Scientist: The target is GrpE from Gammaproteobacteria, the partner that helps the chaperone DnaK exchange its nucleotide. Its sequence, possibly one domain of the protein: MSSKEQNVHEEQVSKEKEGMESVMNESQEQVKSEDAQAEFDAQAELVQALARVDELEKQLQQSQKTEREAMIRAQAEIENIRRRTQQDVEKAHKFALEKFSNELLPVLDNLERALSAADHENEQMQPMIEGLELTLKSFLDAVRKFGIEVVEEKNVAFNPEVHQAMTLIDSPEHEANHVVDVMQKGYTLNGRLLRPAMVVVSK
The binder is a nanobody, and this is the starting design: DVQLQASGGGSVQAGGSLRLSCVASQNVFLFKQIGWYRQVPGSQRERVALIYKMWPVYAGSVEGRFTISRDNAKNSIYLQMNNLKPEDSAVYYCRALRDKTYWGQGTQVTVSS

Co-folded model of the target and the binder:
């Protein structure tokens, strides 16, 4: 409110007379008006305060609803993560030995290589040959306990999931597309291929 | 019923090379073992080199100098003999093992000093 609103100067006699009457009337109207204005302002503040309380209560209810829905969603996500994590742990446990198992394959190959080079007709070598055979069997039995299986079967249909053909030969004793001989044994770990068997296949 | 025909022998000076061949009447991948033996008169045949499955096996005296290989298309095995020494002189025999042992005819290798 600028001083202009109340800057009705008592600068002139006629304005001073109207000003005195106006001042008297304004004083009485001003007193009555101030009481009515104060009552109106108090009612307006009360109405505004009640409206604000109602709005805050609605905002609180909406916030509580949003928090509950977020908590439910978070609990569902936690359960999904727990389920996926359990599956991942089971998968990791099942295949945990893959790298180690691949490093063991040359040992199995070298045991077979030693047996292949042995003179099986030499009776003086028989105790050593038998020892190597038992060692290979024991090794295969041990790794089988951990899910390693050998691919060594002959006279079976060629299966590219576990076999790799080295060469094709004519073999009248075999049906076409059959494993004639296993040149290097293959291995799986819990059904997963570690190394294909290297085979000779019939035409 | 398995026939083995060895060839490629001859005379060579020490440090020289020879390549022996053995042609089989059947595919060479059908044998459990196939390779080379040698014999000096008055001695037993000794193993020189053989192939079992995918693995070549050499006598210690020839390792690093001799190489054995297979050729399925020709039903053959070969013995590449490098850096020959007079003690390599012998009759060389091709040997294959399947249901029993089969021997080829010998081929003479003579290494002069």
């Amino acid at each position: 409110m600028s001083s202009k609103e109340q800057n009705v100067h008592e600068e002139q006699v006629s304005k001073e007379k109207e000003g005195m009457e106006s001042v008297m009337n304004e004083s009485q109207e001003q007193v009555k008006s101030e009481d009515a204005q104060a009552e109106f302002d108090a009612q307006a503040e009360l109405v505004q305060a009640l409206a604000r309380v109602d709005e805050l209560e609605k905002q609180l209810q909406q916030s509580q609803k949003t928090e509950r829905e977020a908590m439910i969603r978070a609990q569902a996500e936690i359960e999904n993560i727990r389920r996926r994590t359990q599956q991942d742990v089971e998968k990791a446990h099942k295949f945990a030995l893959e790298k180690f198992s691949n490093e063991l394959l040359p040992v199995l190959d070298n045991l077979e290589r030693a047996l292949s080079a042995a003179d099986h007709e030499n009776e003086q070598m028989q105790p050593m040959i038998e020892g190597l055979e038992l060692t290979l069997k024991s090794f295969l039995d041990a790794v089988r306990k951990f899910g390693i299986e050998v691919v060594e079967e002959k006279n079976v249909a060629f299966n590219p999931e576990v076999h790799q053909a080295m060469t094709l030969i004519d073999s009248p004793e075999h049906e076409a597309n059959h494993v004639v001989d296993v040149m290097q044994k293959g291995y799986t770990l819990n059904g997963r291929l570690l190394r294909p068997a290297m085979v000779v296949v019939s035409k | 019923d398995v026939q083995l025909q060895a060839s490629g022998g001859g005379s060579v000076q020490a440090g020289g090379s020879l390549r022996l061949s053995c042609v089989a009447s059947q595919n060479v991948f059908l044998f459990k073992q196939i390779g080379w033996y040698r014999q000096v008169p008055g001695s037993q045949r000794e193993r020189v080199a053989l192939i079992y499955k995918m693995w070549p096996v050499y006598a210690g005296s020839v390792e690093g100098r001799f190489t054995i290989s297979r050729d399925n298309a020709k039903n053959s095995i070969y013995l590449q003999m490098n850096n020959l020494k007079p003690e390599d002189s012998a009759v060389y025999y091709c040997r294959a093992l399947r249901d029993k042992t089969y021997w080829g005819q010998g081929t003479q290798v003579t290494v002069s000093s």
How does it sit?

Colleague: It bridges two surfaces of the target. CDR1 lies on the strands: Asn27 and Leu30 touch the target's Ile169, while Phe29 rests against Thr167, Met183 and Val200. CDR2 spans both surfaces, with Met54 among Met166, Met183, Gln184 and Met198, and Trp55 on the helix at Asp109, Glu112 and Arg113. Lys53 forms a salt bridge with Asp181, and in CDR3 Arg98 does the same with Glu173. Every effect I describe rests on how a structure prediction model scores the interface, and the poses are computed too; nothing here is measured.

Scientist: Start in CDR1, with F29I. In which direction does that mutation shift affinity for the target?

Colleague: Downward; affinity likely drops, so the starting design stays the running best. Phe29 lies against the target's Thr167, Met183 and Val200, but the model settles on no trustworthy pose for Ile29, so its contacts can't be read. My inference is that Ile, smaller and without an aromatic ring, covers this patch less well.

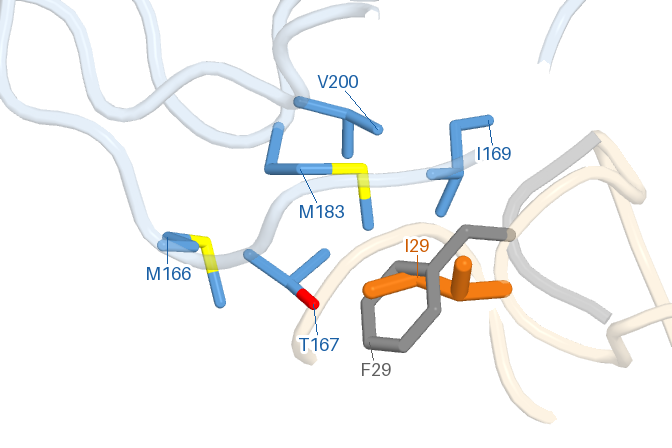
Close-up of F29I, with the old side chain in gray, the new one in orange, and the target's Met166, Thr167, Ile169, Met183 and Val200 in blue. In every panel, a dashed line is a polar contact in that particular model; the text counts only contacts that most of the models share.

Scientist: W55K, in CDR2, is tried on the same starting design. What change in predicted affinity results?

Colleague: Predicted affinity falls, and by a large margin; the running best is unchanged. Trp55 spreads over the target's Asp109, Glu112 and Arg113, whereas Lys55 has no reliable pose. Lys could in principle attract the two acids, but it lacks the broad aromatic surface, which probably matters more here.

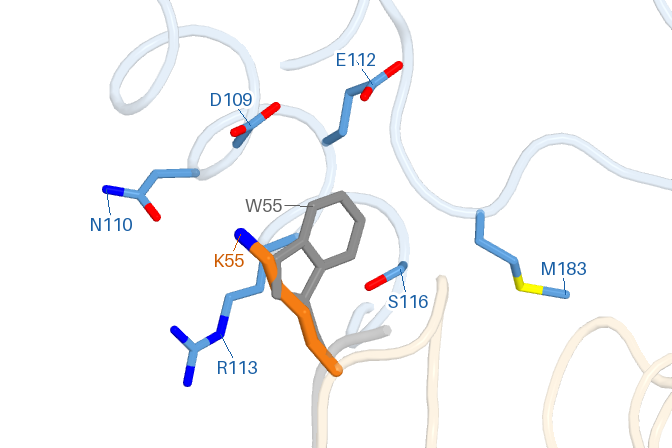
Close-up of W55K, laid onto the earlier design's pose, with the target's Asp109, Asn110, Glu112, Arg113, Ser116 and Met183.

Scientist: Next door in CDR2 is M54P. Is it true, as a labmate thinks, that this variant binds more poorly than the running best?

Colleague: Yes, your labmate is right, as far as the prediction goes, and the mutation is dropped. Met54 reaches the target's Met166, Met183, Gln184 and Met198. Pro54 gives no dependable pose. Pro is shorter and rigid, so it likely can't replace a long, flexible, greasy side chain among those methionines.

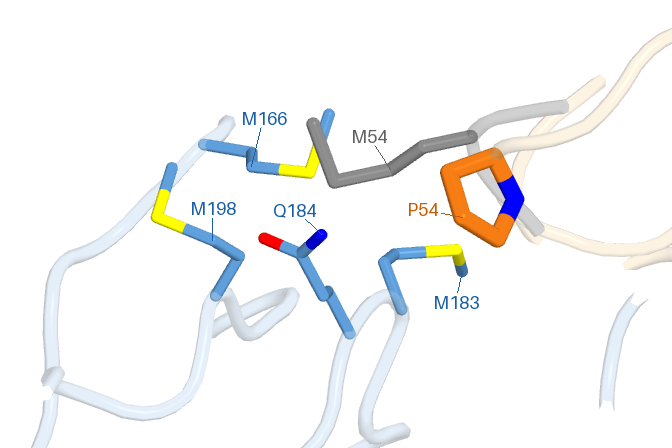
Close-up of M54P, with the target's Met166, Met183, Gln184 and Met198.

Scientist: Consider K53L, also in CDR2. Which way does it move affinity?

Colleague: Sharply downward in the prediction, so Lys53 stays. That Lys pairs with the target's Asp181, hydrogen-bonds to the backbone of Val182 and touches Met183, though it also sits near the like-charged Lys154. No pose for Leu53 can be trusted. Leu carries no charge, so the likely cost is the partnership with Asp181.

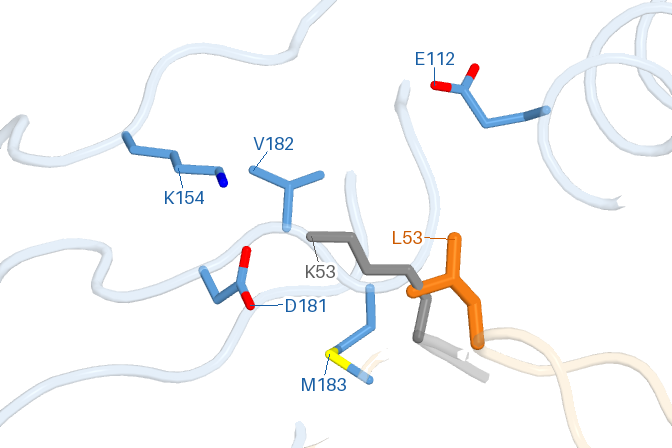
Close-up of K53L, with the target's Glu112, Lys154, Asp181, Val182 and Met183.

Scientist: Back at position 29 in CDR1, what does F29V do to predicted affinity?

Colleague: It falls, and Phe29 remains in the running best. As with Ile, the contacts of Val29 can't be read with confidence, while Phe29 holds Thr167, Met183 and Val200 on the target's strands. Val is smaller still and also lacks the ring, which fits the same inference.

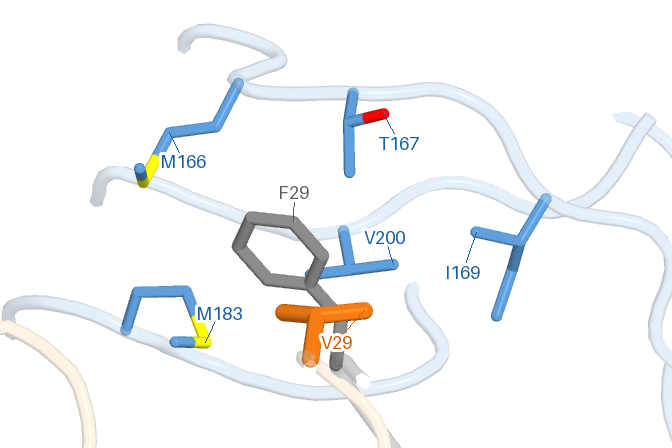
Close-up of F29V, with the target's Met166, Thr167, Ile169, Met183 and Val200.

Scientist: K53M keeps a long side chain in CDR2 but removes the charge. Does this variant bind more poorly than the running best, as my labmate believes?

Colleague: Yes, the prediction agrees, and the loss is large; the mutation goes no further. Met53 has no confident placement, against a Lys53 that pairs with the target's Asp181. Met is long and flexible like Lys, so the missing positive charge is the likelier problem.

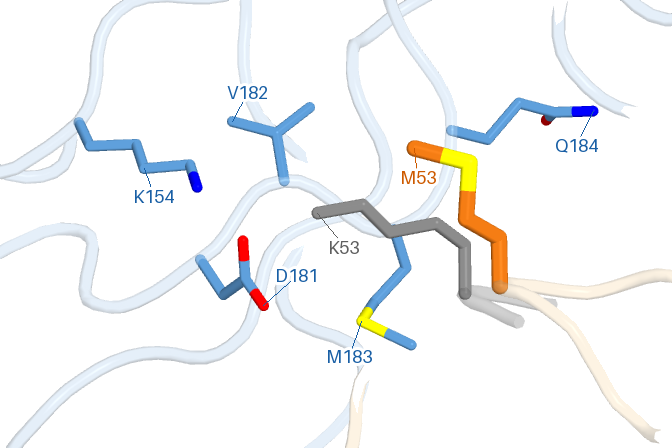
Close-up of K53M, with the target's Lys154, Asp181, Val182, Met183 and Gln184.

Scientist: In CDR1, L30F trades one greasy side chain for a larger, aromatic one. Which direction does affinity take?

Colleague: Downward, by prediction, and Leu30 is kept. Leu30 rests on the target's Ile169; where Phe30 would sit is unclear. The ring may be too bulky for this spot, but without a reliable pose that is only a guess.

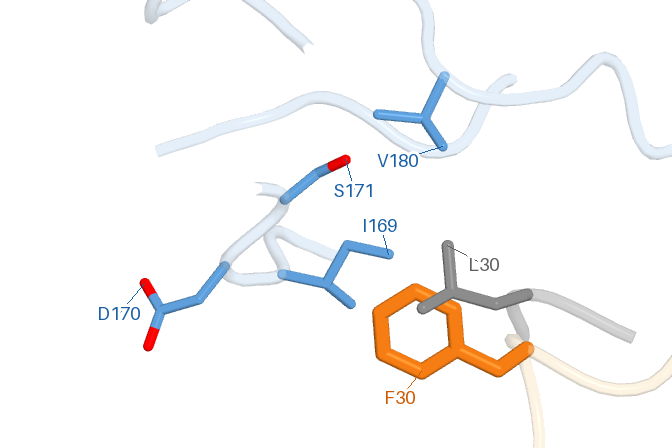
Close-up of L30F, with the target's Ile169, Asp170, Ser171 and Val180.

Scientist: And N27D, at the start of CDR1? Describe the change in predicted affinity.

Colleague: Predicted affinity falls, so Asn27 stays. Asn27 lies against the target's Ile169, and Asp27 has no pose firm enough to interpret. The mutation turns a neutral amide into a negative charge, which probably suits a greasy neighbour poorly.

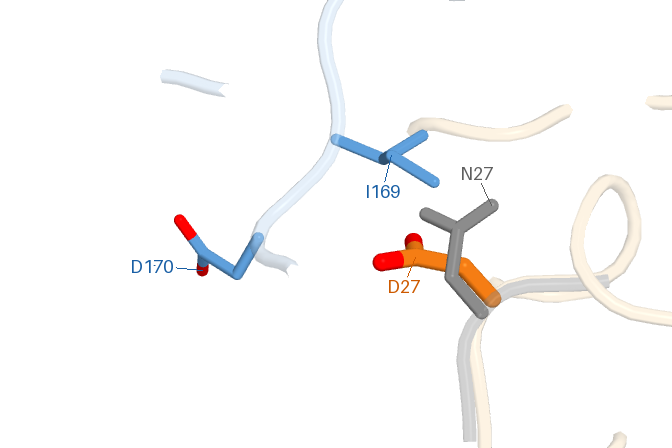
Close-up of N27D, with the target's Ile169 and Asp170.

Scientist: P56I changes a CDR2 residue that has no steady contact with the target. My labmate expects weaker binding than the running best. Is that so?

Colleague: No, it is predicted to bind more strongly, and P56I joins the running best. Ile56 itself only grazes the target's Arg113. The changes are mostly around it: Gln33 now hydrogen-bonds to the backbone of Ala117 and Ala118, and Tyr52 to Arg113, while Arg47 loses its bond to the Ala117 backbone and Val57 its contact with Ala117. Replacing rigid Pro may let the loop resettle, though the contacts don't prove it.

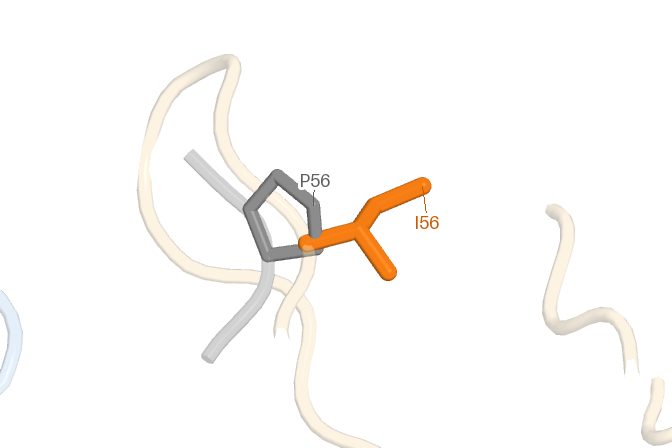
Close-up of P56I, with no target residue close enough to be drawn.

Scientist: With Ile56 in place, Y52I comes next in CDR2. Does affinity go up or down?

Colleague: Down, according to the prediction, and Tyr52 is retained. In the running best it hydrogen-bonds to the target's Arg113 and lies against Arg113, Ser116 and Ala117. Ile52 keeps only Ser116 and Ala117, and Gln33 loses its bond to the Ala118 backbone. Ile stays fairly bulky yet can't hydrogen-bond through its side chain, perhaps a poor trade, but the contacts don't show which loss matters.

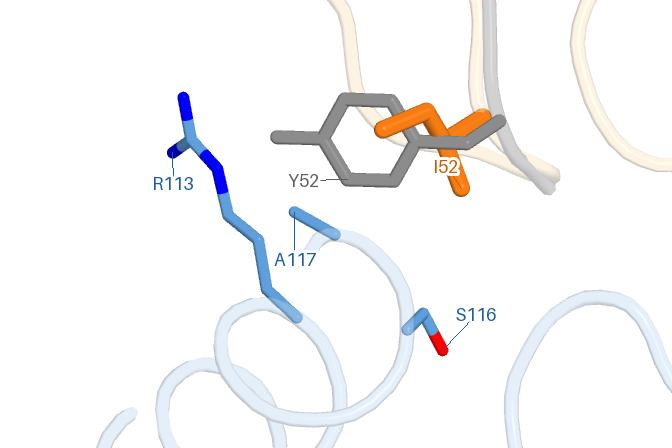
Close-up of Y52I, with the target's Arg113, Ser116 and Ala117.

Scientist: K53Q puts a neutral but polar side chain at position 53. What happens to predicted affinity?

Colleague: It falls, and Lys53 stays. Gln53 turns to the helix, where it touches and hydrogen-bonds to the target's Ser116, and Thr101 gains a hydrogen bond to Glu121. Gone are the salt bridge with Asp181 and the contacts at Val182 and Met183. A neutral side chain can't replace that charge pairing, which probably outweighs the gains.

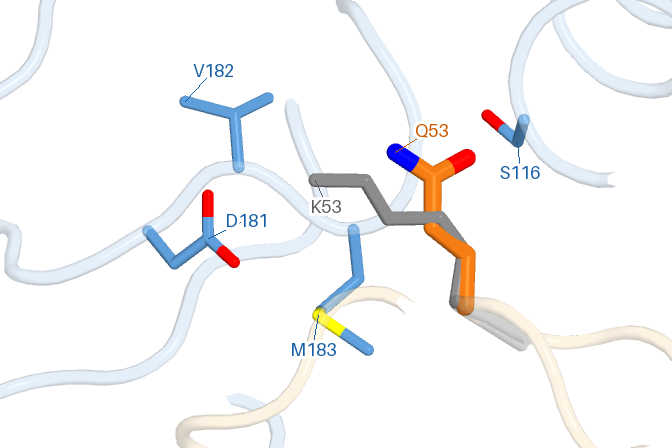
Close-up of K53Q, with the target's Ser116, Asp181, Val182 and Met183.

Scientist: V57E places an acid at the end of CDR2. Is my labmate right that this variant binds more poorly than the running best?

Colleague: No, the prediction says it binds more strongly, and V57E is carried forward alongside P56I. Val57 had no steady contact in the running best; Glu57 forms a salt bridge with the target's Arg113. Thr101 in CDR3 also gains a hydrogen bond to Glu121. Opposite charges meeting at Arg113 are the likely reason.

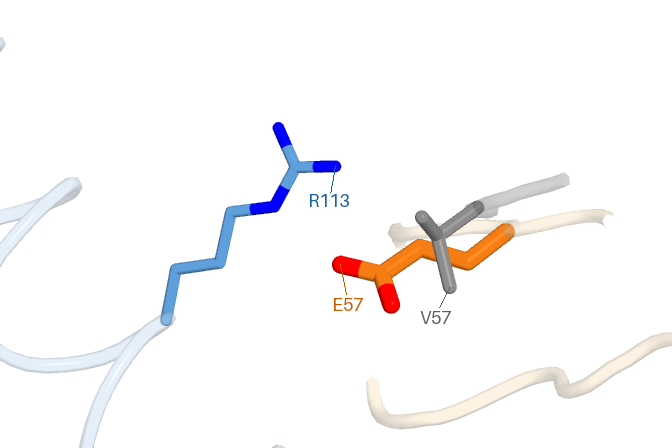
Close-up of V57E, with the target's Arg113.

Scientist: Return to position 27 in CDR1 with N27V. Which way does affinity shift?

Colleague: Downward, the model predicts, so Asn27 remains. Val27 still rests on the target's Ile169, just as Asn27 does, so the contacts don't explain the drop. Asp and Val both lose the neutral amide, one by adding charge and the other by removing polarity, so the amide itself may matter.

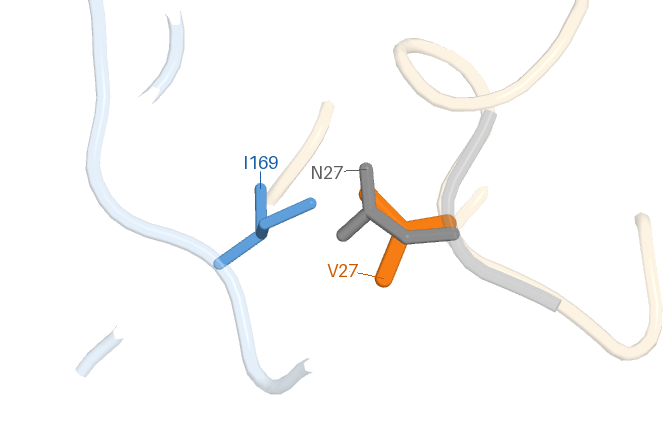
Close-up of N27V, with the target's Ile169.

Scientist: T101K is a CDR3 mutation. How does predicted affinity respond?

Colleague: It holds steady, and the running best keeps Thr101. Thr101 hydrogen-bonds to the target's Glu121; Lys101 instead forms a salt bridge with Asp119. One polar link to an acidic residue replaces another, which may be why little changes.

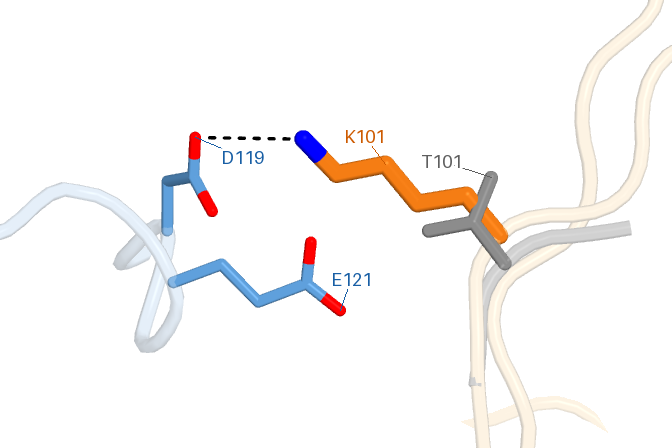
Close-up of T101K, with the target's Asp119 and Glu121.

Scientist: K53H tries an aromatic, mostly neutral side chain at position 53. Does it bind more poorly than the running best, as my labmate suspects?

Colleague: Yes, it is predicted to, and Lys53 stays again. His53 keeps its contact with the target's Met183 and gains a hydrogen bond to Ser116, but loses Asp181 and the Val182 backbone. Asn72 also gives up its hydrogen bond to Thr167. Weak or absent positive charge on His is the probable weakness, in line with Leu, Met and Gln.

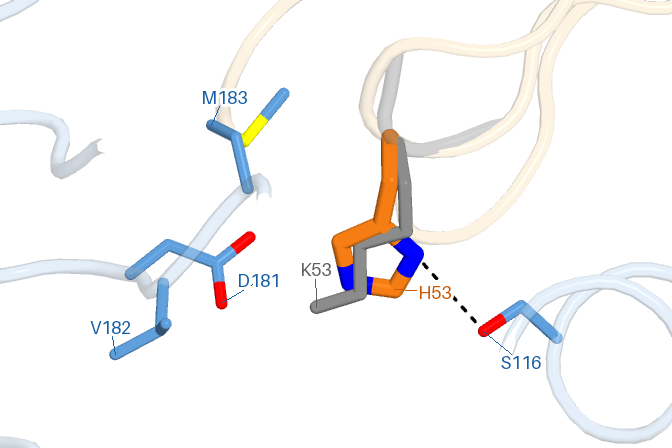
Close-up of K53H, with the target's Ser116, Asp181, Val182 and Met183.

Scientist: Y52A cuts the CDR2 Tyr down to a very small side chain. In which direction does affinity move?

Colleague: Upward; affinity likely rises, and Y52A enters the running best. Ala52 touches only the target's Ser116, giving up Arg113 and Ala117. Yet Arg47 regains its bond to the Ala117 backbone, Leu50 reaches Ala117 and Trp55 adds Ser116, while Gln33 loses its bond to the Ala117 backbone. The small side chain probably makes room for these neighbours, as bulkier Ile may not.

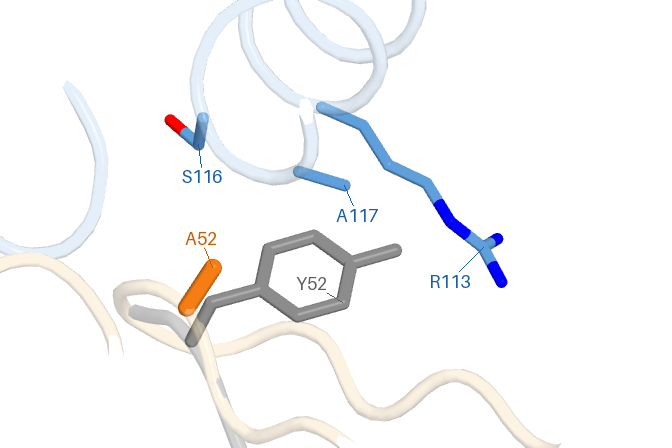
Close-up of Y52A, with the target's Arg113, Ser116 and Ala117.

Scientist: Which design stands at the end?

Colleague: The best is the starting nanobody with P56I + V57E + Y52A, predicted to bind far better than the start, with a confident modelled interface. Its sequence: DVQLQASGGGSVQAGGSLRLSCVASQNVFLFKQIGWYRQVPGSQRERVALIAKMWIEYAGSVEGRFTISRDNAKNSIYLQMNNLKPEDSAVYYCRALRDKTYWGQGTQVTVSS

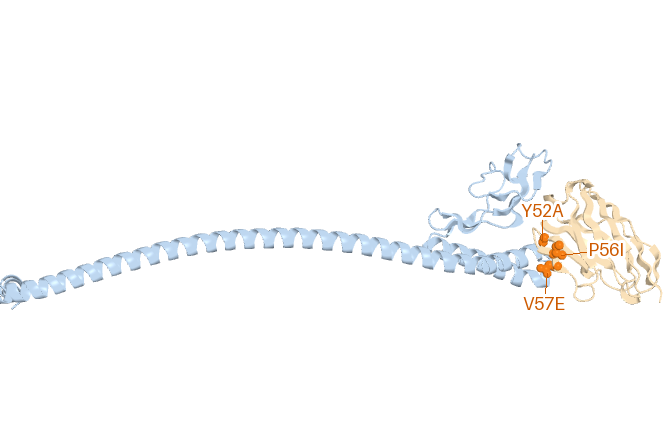
The whole final complex, with the target in pale blue, the binder in pale orange, and the side chains that differ from the start as orange spheres.

Scientist: So what does this target want from a binder?

Colleague: The predictions favor a positive charge at position 53 to meet the target's Asp181; Leu, Met, Gln and His all fare worse, even though Lys154 lies nearby. They favor broad aromatic surface at 55 against the helix, a flexible greasy side chain at 54 among the methionines, and Phe at 29 over smaller aliphatics. At 30, Leu does better than Phe. At 27, keep Asn: both a charge and a plain greasy side chain cost affinity, for reasons the contacts leave open.

Near Arg113, an acid at 57 is favored. At 52, small Ala looks better than Tyr, and Ile looks worse than Tyr, though those two mutations were tried on different backgrounds. Ile at 56 helps with little contact of its own, so treat that as a result, not a rule. Position 101 tolerates Thr or Lys, each finding an acidic partner. Arg98 pairs with Glu173 and is worth keeping on its contact alone, since no replacement was tried. Above all, avoid uncharged substitutes opposite Asp181 and the loss of Trp55's broad surface on the helix.